The target is the bacterial 50S ribosomal protein L17, a component of the large ribosomal subunit. The site is a largely helical surface bordered by strands and loops, where nonpolar side chains lie among many lysines and arginines.

Target sequence: MNHLGRSRKFSRVKKQRVALLKTLLGSFIMREKITTTEAKAKEIKPMVDKIITKVKKVSKDETKKVAVLRDLRKGLPLIAVKKLSGEFAQKFDGRESGYTRIIKMGQRKSDGAAMAVIEFV

Starting 90-residue minibinder: EKEKYQEGLKKYPDDVLLQLSYAKYLFVNGMKKELEEFIENSVKNSDTYEILEQFLENSELFTKEELYLLYEMFPKDTKEIFYEAIDFLQ

Modelled complex:
Amino acid sequence: MNHLGRSRKFSRVKKQRVALLKTLLGSFIMREKITTTEAKAKEIKPMVDKIITKVKKVSKDETKKVAVLRDLRKGLPLIAVKKLSGEFAQKFDGRESGYTRIIKMGQRKSDGAAMAVIEFV
Amino acid sequence: EKEKYQEGLKKYPDDVLLQLSYAKYLFVNGMKKELEEFIENSVKNSDTYEILEQFLENSELFTKEELYLLYEMFPKDTKEIFYEAIDFLQ
Repeated sequence: MNHLGRSRKFSRVKKQRVALLKTLLGSFIMREKITTTEAKAKEIKPMVDKIITKVKKVSKDETKKVAVLRDLRKGLPLIAVKKLSGEFAQKFDGRESGYTRIIKMGQRKSDGAAMAVIEFV
Repeated sequence: EKEKYQEGLKKYPDDVLLQLSYAKYLFVNGMKKELEEFIENSVKNSDTYEILEQFLENSELFTKEELYLLYEMFPKDTKEIFYEAIDFLQ
């Protein structure tokens, strides 16, 4: 780690953003339905759709499956990767795309943020 | 100092930063019973994952050890996701 003060502070903010994205994706995969800000829901929707597509494509090829799961582990907590490696992906066998939807929920009282539910279809 | 937090929360019950600062105050002063009640009430009124995400978003208010101990007070199935995040933020 570079010992410049501003470099350390900037690095912490970047790490925090990475951790927040990882926990948001993991939480959604584990709960299958979450309430979050509309901005966060819109950010993760294409990421989740892509994740499901990747897992589906390799479901029958063990060598490729291991590689895909290892790559997904870089951006997802372990428990979510384990769920994706199991029967969860079979839920989408008859679907080619559009595994998630966003339902707008109005504003959160505390800060006025536009809220949404994101769920698997 | 307890009175200041309680007065602030009475005026601004939805202030996330004030809620988290109060939780830290209770924790640091060993007020376990009060902290458990505060967290239990917060979980009743909010999604557990949303609360834990707010702790992570405001992680600079806490040491790594404080975050681990606070997360232990929440349901078991939420811990694994956030433990990885705390380790990464070190």

Every structure and binding outcome described here is a computational prediction, not a measurement. Each design adds mutations to the baseline, the best binder so far, which is initially the starting sequence. The binder meets the target mainly through its fourth and sixth helices.

## Design 1

The mutations under evaluation are E53R/L56Q/F82T/A85I, and the resulting binder is predicted to bind far more loosely than the baseline. No reliable complex emerges. In the baseline, binder Leu56 rests against target Ala19 and Leu20, and binder Phe82 against target Thr23; both become polar. Binder position 53 turns positive near target Lys40, and position 85 grows bulkier beside target Ala19 and Thr23. Any of these changes could contribute.

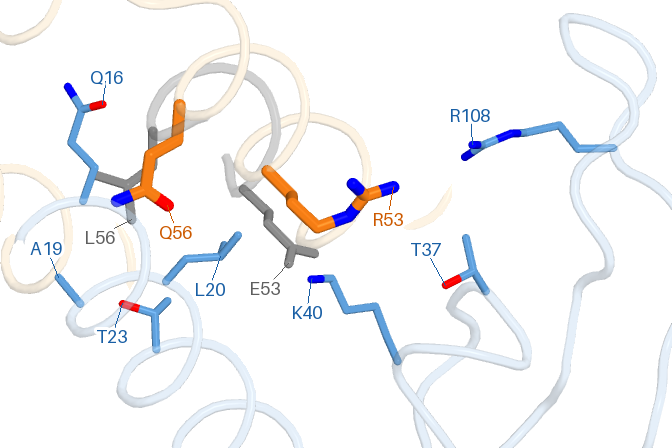
L56Q and E53R with target Gln16, Ala19, Leu20 and Lys40, showing old side chains in gray, new ones in orange and target residues in blue. Each close-up shows one of several predicted models, with close polar atoms joined by dashes; the text follows the consensus of the predictions, so the two can differ.

## Design 2

With L20I/T48S/Y71K/F88E included, the binder is expected to outbind the baseline. Binder Phe88 lies against target Lys15 and Val18, whereas Glu88 meets Val18 and Ala19. An acid plausibly suits these lysine-rich surroundings. Binder Ser48 grazes target Arg31, and positions 20 and 71 stay out of contact. Elsewhere, binder Leu52 gains contact with target Thr23 as Phe82 loses it, and binder Glu50 loses its salt bridge to target Arg108. No single mutation can be credited, and all four enter the baseline.

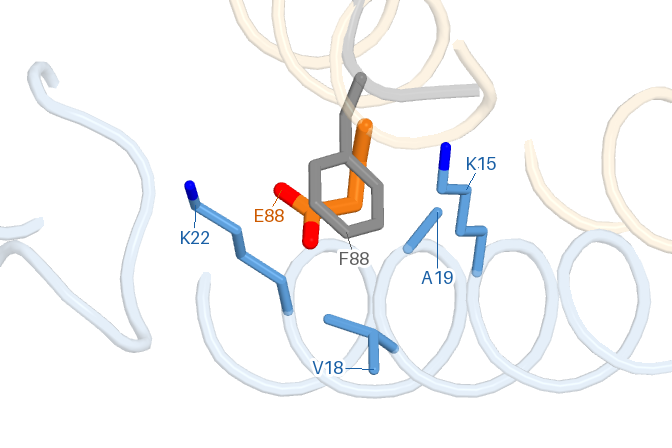
F88E with target Lys15, Val18, Ala19 and Lys22.

## Design 3

Put simply, E84K makes the modelled binder hold the target far less tightly. Binder Glu84, in the sixth helix, forms a salt bridge with target Arg73, lies against Pro77 and hydrogen-bonds to the backbone of Leu78. With lysine, no dependable pose is found. The likely reason is that lysine cannot accept the hydrogen bond and brings positive charge to an already basic patch.

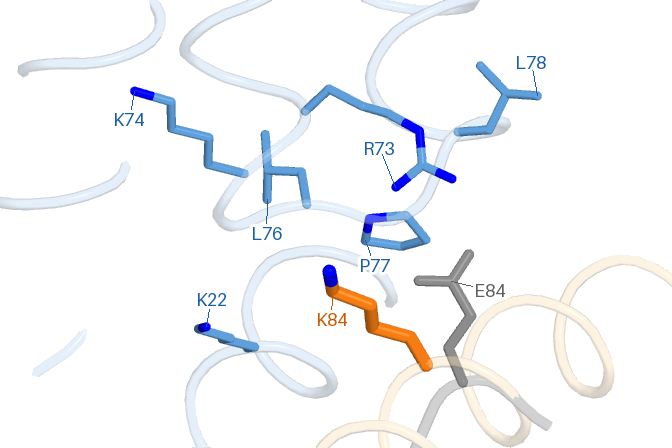
E84K with target Lys22, Arg73, Pro77 and Leu78.

## Design 4

Against the baseline, E53V/E57K/S59N/Q90M likely loses on binding. Binder Val53 makes firmer contact with target Leu20 than the glutamate does. However, replacing binder Glu57 with lysine removes a salt bridge to target Lys40 and a backbone hydrogen bond to Gln16. Binder Asn59 makes no lasting contact, and Met90 lacks the backbone hydrogen bond that Gln90 makes with target Lys15. The polar losses appear to outweigh the nonpolar gain.

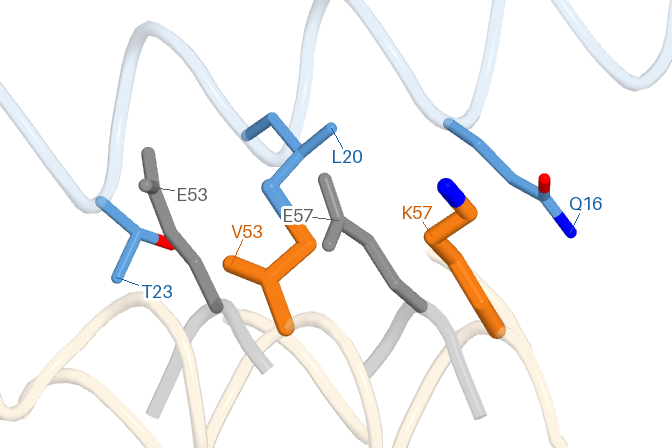
E57K and E53V with target Gln16, Leu20 and Thr23, the old binder superimposed on the new pose.

## Design 5

Relative to the baseline, Y49L greatly strengthens the predicted association. Binder Tyr49, in the fourth helix, lies against target Ser27 and Arg31. Leu49 keeps Ser27 and instead reaches Leu24 and Ile34, suggesting that a compact aliphatic side chain fits this nonpolar patch better than a phenol ring.

The surrounding contacts shift too. Binder Glu50 regains its salt bridge to target Arg108, and binder Glu80 meets target Ile79. Binder Glu60 now hydrogen-bonds to target Gln16, while the backbone bonds to that residue from positions 56 and 57 disappear. Y49L joins the baseline.

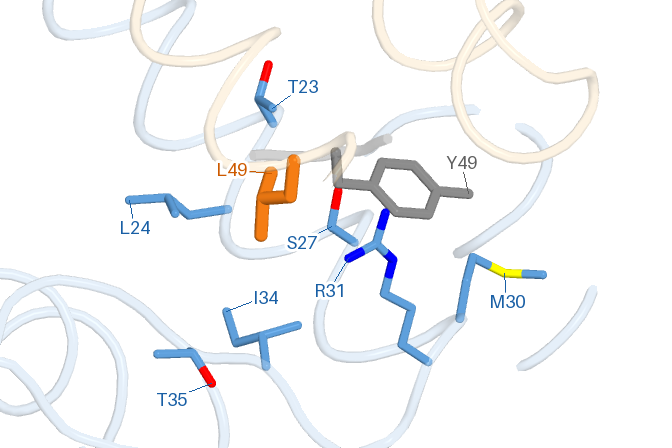
Y49L with target Leu24, Ser27, Arg31 and Ile34.

## Design 6

Here the mutation is A85G, and the result is a much looser binder than the baseline in the prediction. Alanine and glycine alike only brush target Ala19 and Thr23, and the small shifts elsewhere, including loss of the contact between binder Glu80 and target Ile79, do little to explain so large an effect. Glycine may destabilize the sixth helix just beside binder Glu84.

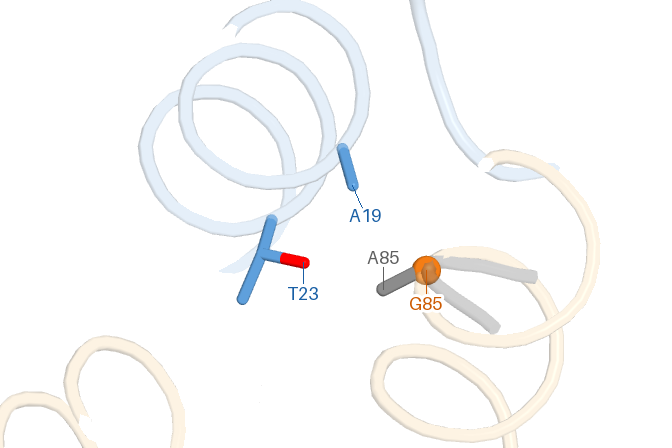
A85G with target Ala19 and Thr23.

## Design 7

Carrying D14H/E50Q/E80L/E84W, the binder is expected to fall far short of the baseline. The model cannot place it with confidence. Four binder acids are removed: Asp14 next to target Ser110, Glu50 paired with Arg108, Glu80 against Ile79, and Glu84, which in this baseline pairs with Lys22 as well as Arg73. Losing so much negative charge probably suits the basic surface poorly.

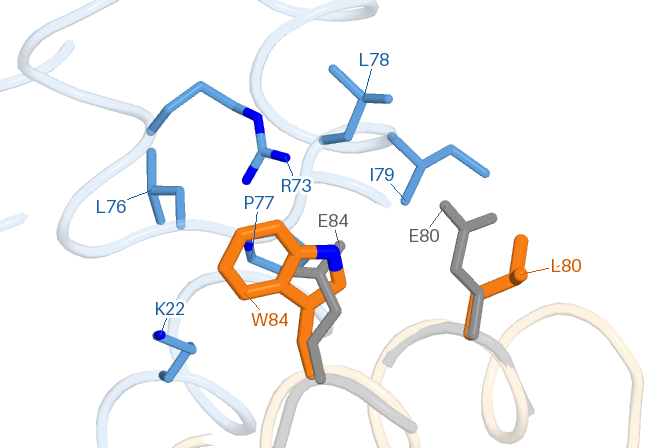
E84W and E80L with target Lys22, Arg73, Pro77 and Ile79.

## Design 8

S48V/L52M/E57L/Q90I makes the binder adhere far less tightly in the model. Binder Leu57 gains contact with target Leu20 and a backbone hydrogen bond to Gln16, but cannot keep the salt bridge to Lys40. Binder Val48 and Ile90 lose hydrogen bonds to target Arg31 and Lys15, respectively, while Met52 preserves the contact with Thr23. Binder Ser59 and Glu60 also release target Gln16. Added nonpolar contact again seems a poor exchange for polar pairing.

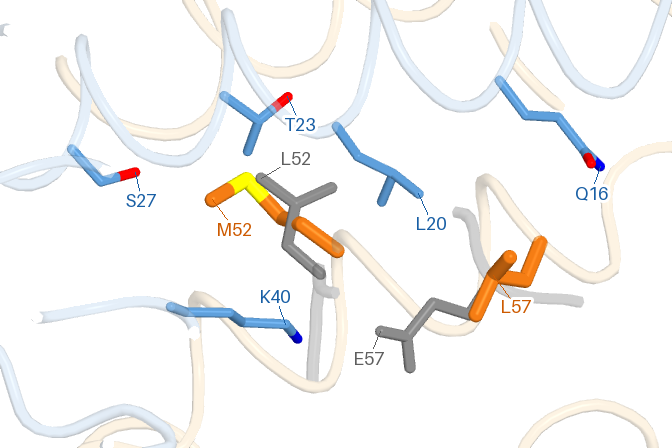
E57L and L52M with target Gln16, Leu20, Thr23 and Lys40.

## Design 9

Against the baseline, E1S likely ties on binding. Neither glutamate nor serine at the binder's N-terminus has a persistent target contact, so this charge appears dispensable. The baseline is retained.

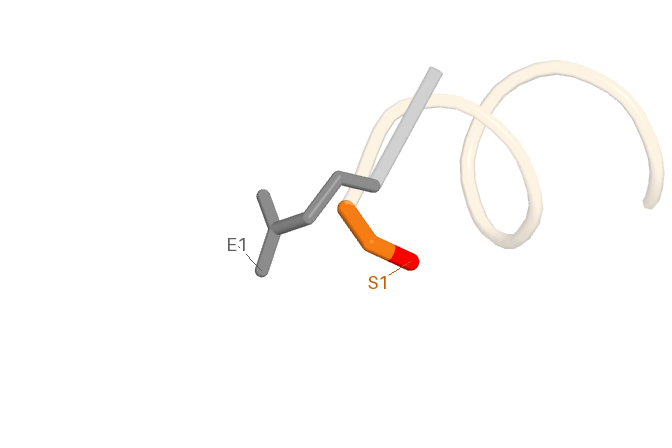
E1S, with no target residue near enough to be drawn.

## Design 10

Relative to the baseline, E80D leaves the predicted association about the same. Binder Glu80 lies against target Ile79, and the shorter aspartate only skims it while keeping the negative charge. Close contact here seems not to be essential. The baseline keeps Glu80.

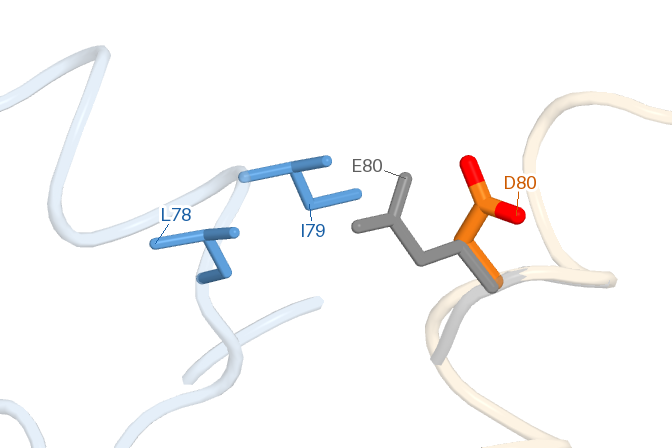
E80D with target Leu78 and Ile79.

## Design 11

The mutation evaluated is E84F, and it gives a far looser predicted binder than the baseline. The ring contacts target Lys22, Gly75, Leu76 and Pro77, but the salt bridges to Lys22 and Arg73 and the hydrogen bond to the Leu78 backbone are gone. Together with E84K, this suggests that the site needs the carboxylate and that filling the space is not enough.

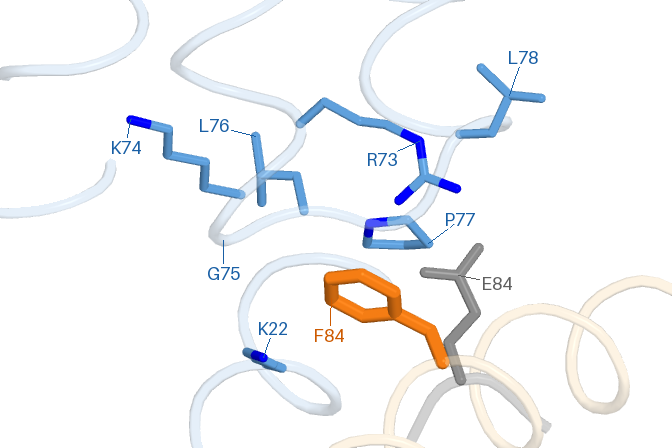
E84F with target Lys22, Arg73, Gly75, Leu76, Pro77 and Leu78.

## Design 12

With S48V/E57K/E80R/E84D present, the binder is predicted to underperform the baseline by a wide margin. No credible bound arrangement is obtained. Binder position 48 loses the hydroxyl available to target Arg31, and positions 57 and 80 turn positive, the former near target Lys40. Binder Asp84 keeps its charge but may be too short for the partners of Glu84, a possibility that this combination cannot isolate.

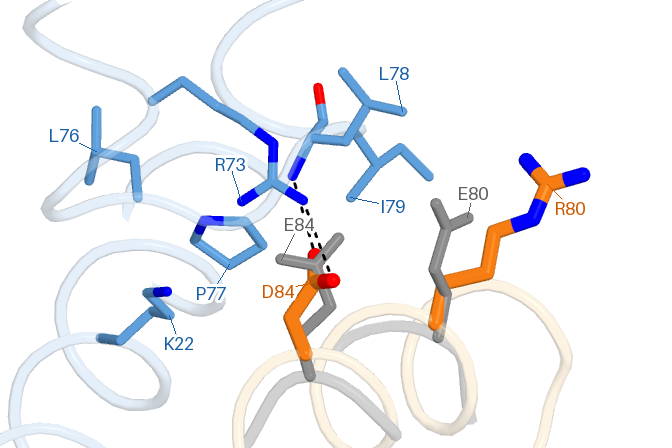
E84D and E80R with target Lys22, Arg73, Leu78 and Ile79.

## Design 13

L69V leaves the modelled binder holding the target much as before. Position 69, in the binder's fifth helix, has no sustained target contact with either side chain, and the smaller one appears to be tolerated. The mutation is not carried forward.

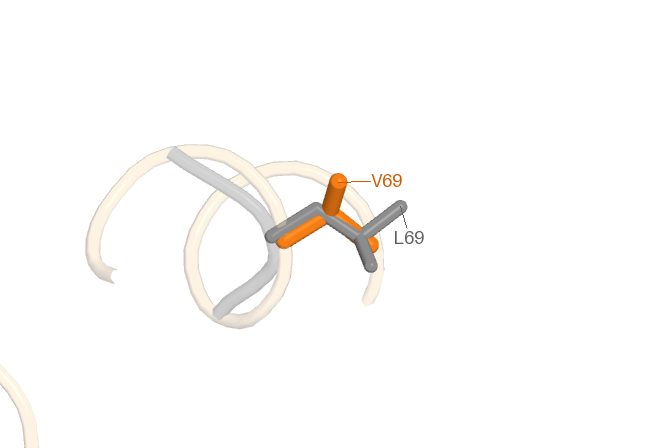
L69V, with no target residue within drawing range.

## Design 14

Compared with the baseline, E80A likely loses on binding. Binder Ala80 no longer reaches target Ile79, and binder Asp14 loses contact with target Ser110. Since aspartate is tolerated with only a light touch on Ile79, the loss may reflect the missing negative charge more than the missing contact.

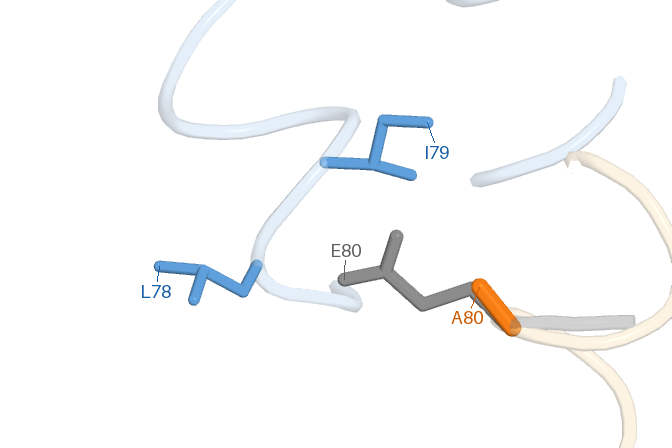
E80A with target Leu78 and Ile79.

## Design 15

Relative to the baseline, V16S/L56T/E57H/E84Q greatly weakens the computed association. The binding pose becomes uncertain. Binder Gln84 resembles glutamate in shape but lacks the charge for target Lys22 and Arg73, and binder His57 removes the acid facing Lys40. Threonine shortens binder position 56, where leucine touches target Leu20 and Thr23. Binder Val16 lies outside the interface, though its replacement could affect the fold.

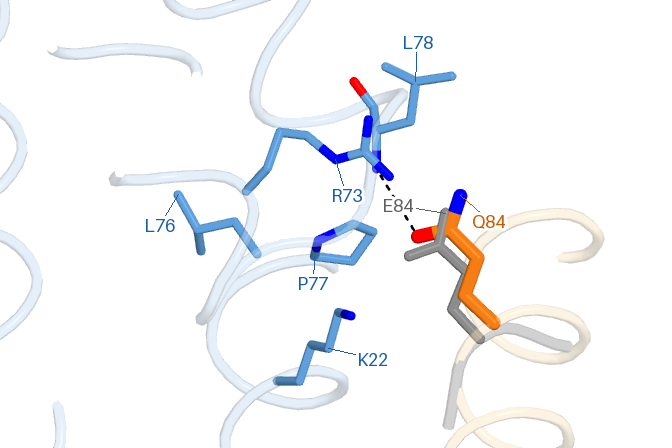
E84Q with target Lys22, Arg73, Pro77 and Leu78.

## Design 16

The set under evaluation is L49N/E50R/L56I/S59G, and the resulting binder is predicted to be far weaker than the baseline. Binder Asn49 still touches target Leu24 and hydrogen-bonds to Ser27, but loses Ile34. Binder Arg50 puts like charge beside target Arg108, and binder Asp47 switches from target Arg31 to Arg108. Binder Ile56 adds contact with target Ala19, whereas Gly59 loses the hydrogen bond to Gln16. The salt bridge from binder Glu57 to target Lys40 also breaks. Repulsion and poorer nonpolar fit plausibly both contribute.

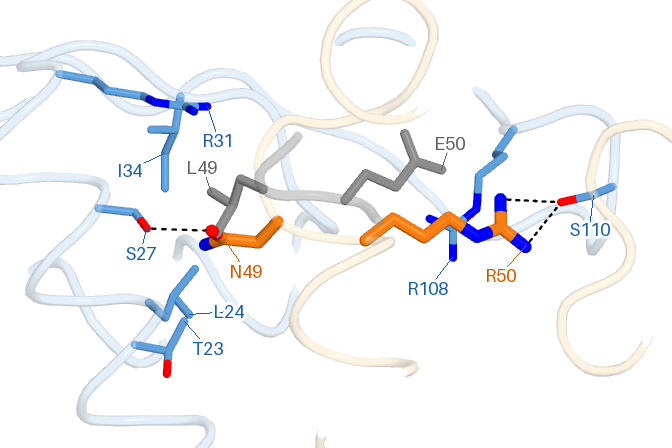
L49N and E50R with target Leu24, Ser27, Ile34 and Arg108.

## Design 17

With L56A/E57R/E88I/L89Q included, the binder is expected to trail the baseline by far. No trustworthy complex is modelled. The mutations remove the acids of binder Glu57 and Glu88, which in the baseline pair with target Lys40 and Lys22, respectively. They also replace binder Leu56, against target Leu20 and Thr23, and Leu89, against Gln16 and Ala19. Both interface helices thus lose acidic and nonpolar groups, whose effects cannot be separated.

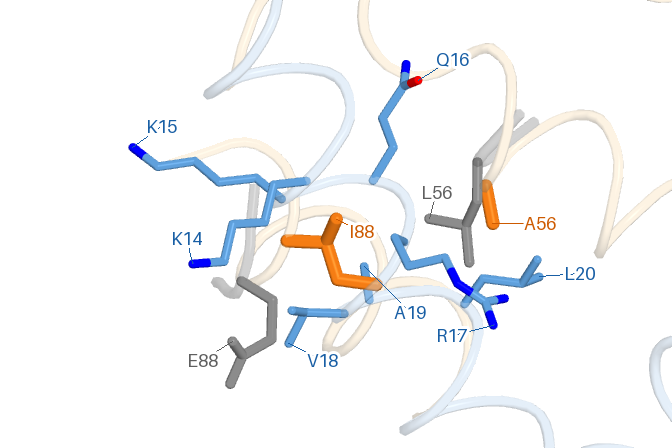
E88I and L56A with target Lys15, Val18, Ala19 and Leu20, the variant superimposed on the earlier design's pose.

## Design 18

Q19N/V43L/S46N/T78E makes the binder hold the target more tightly in the prediction. Binder Thr78, in the sixth helix, only grazes target Arg31, whereas the longer, charged Glu78 forms a salt bridge with it. Binder Asp77 also gains contact with target Ile79. Positions 19, 43 and 46 remain out of contact. The salt bridge is the most direct explanation, although T78E is not tested alone. All four mutations enter the baseline.

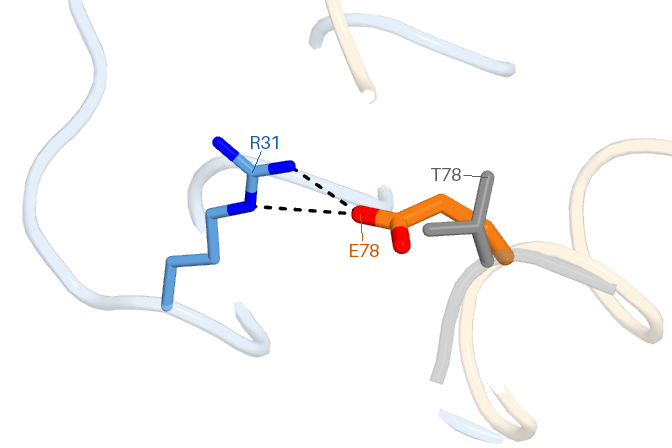
T78E with target Arg31.

## The final design and the target's preferences

Design 18 is the best overall. It combines L20I/T48S/Y71K/F88E, Y49L and Q19N/V43L/S46N/T78E, forms a confidently modelled interface and is predicted to bind far better than the starting binder.

Final sequence: EKEKYQEGLKKYPDDVLLNISYAKYLFVNGMKKELEEFIENSLKNNDSLEILEQFLENSELFTKEELYLLKEMFPKDEKEIFYEAIDELQ

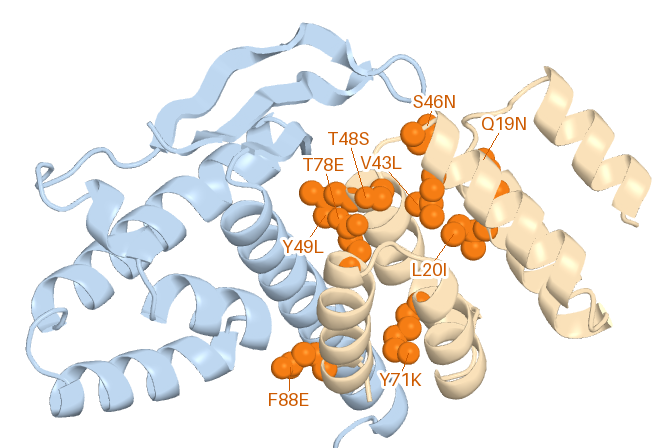
The final complex, with the target in pale blue, the binder in pale orange and side chains that differ from the start as orange spheres.

The predictions favor a nonpolar center surrounded by acids. Single mutations give the clearest support to binder Leu49 against target Leu24 and Ile34, and to binder Glu84 engaging target Lys22, Arg73 and the Leu78 backbone. They also favor alanine over glycine at binder position 85, and either acid over alanine at position 80.

The remaining preferences rest on contacts and combined mutations. Binder Leu52, Leu56, Ile81 and Leu89 supply nonpolar contact around target Ala19, Thr23, Pro77 and Ile79. Binder Asp47 and Glu78 pair with target Arg31, Glu50 with Arg108, Glu53 and Glu57 with Lys40, and Glu88 with Lys22. Polar side chains add hydrogen bonds, from binder Ser48 to target Arg31 and from Ser59 and Glu60 to target Gln16. The predictions disfavor placing positive charge opposite the target's lysines and arginines, trading salt bridges for nonpolar bulk, and making the central leucines polar or small.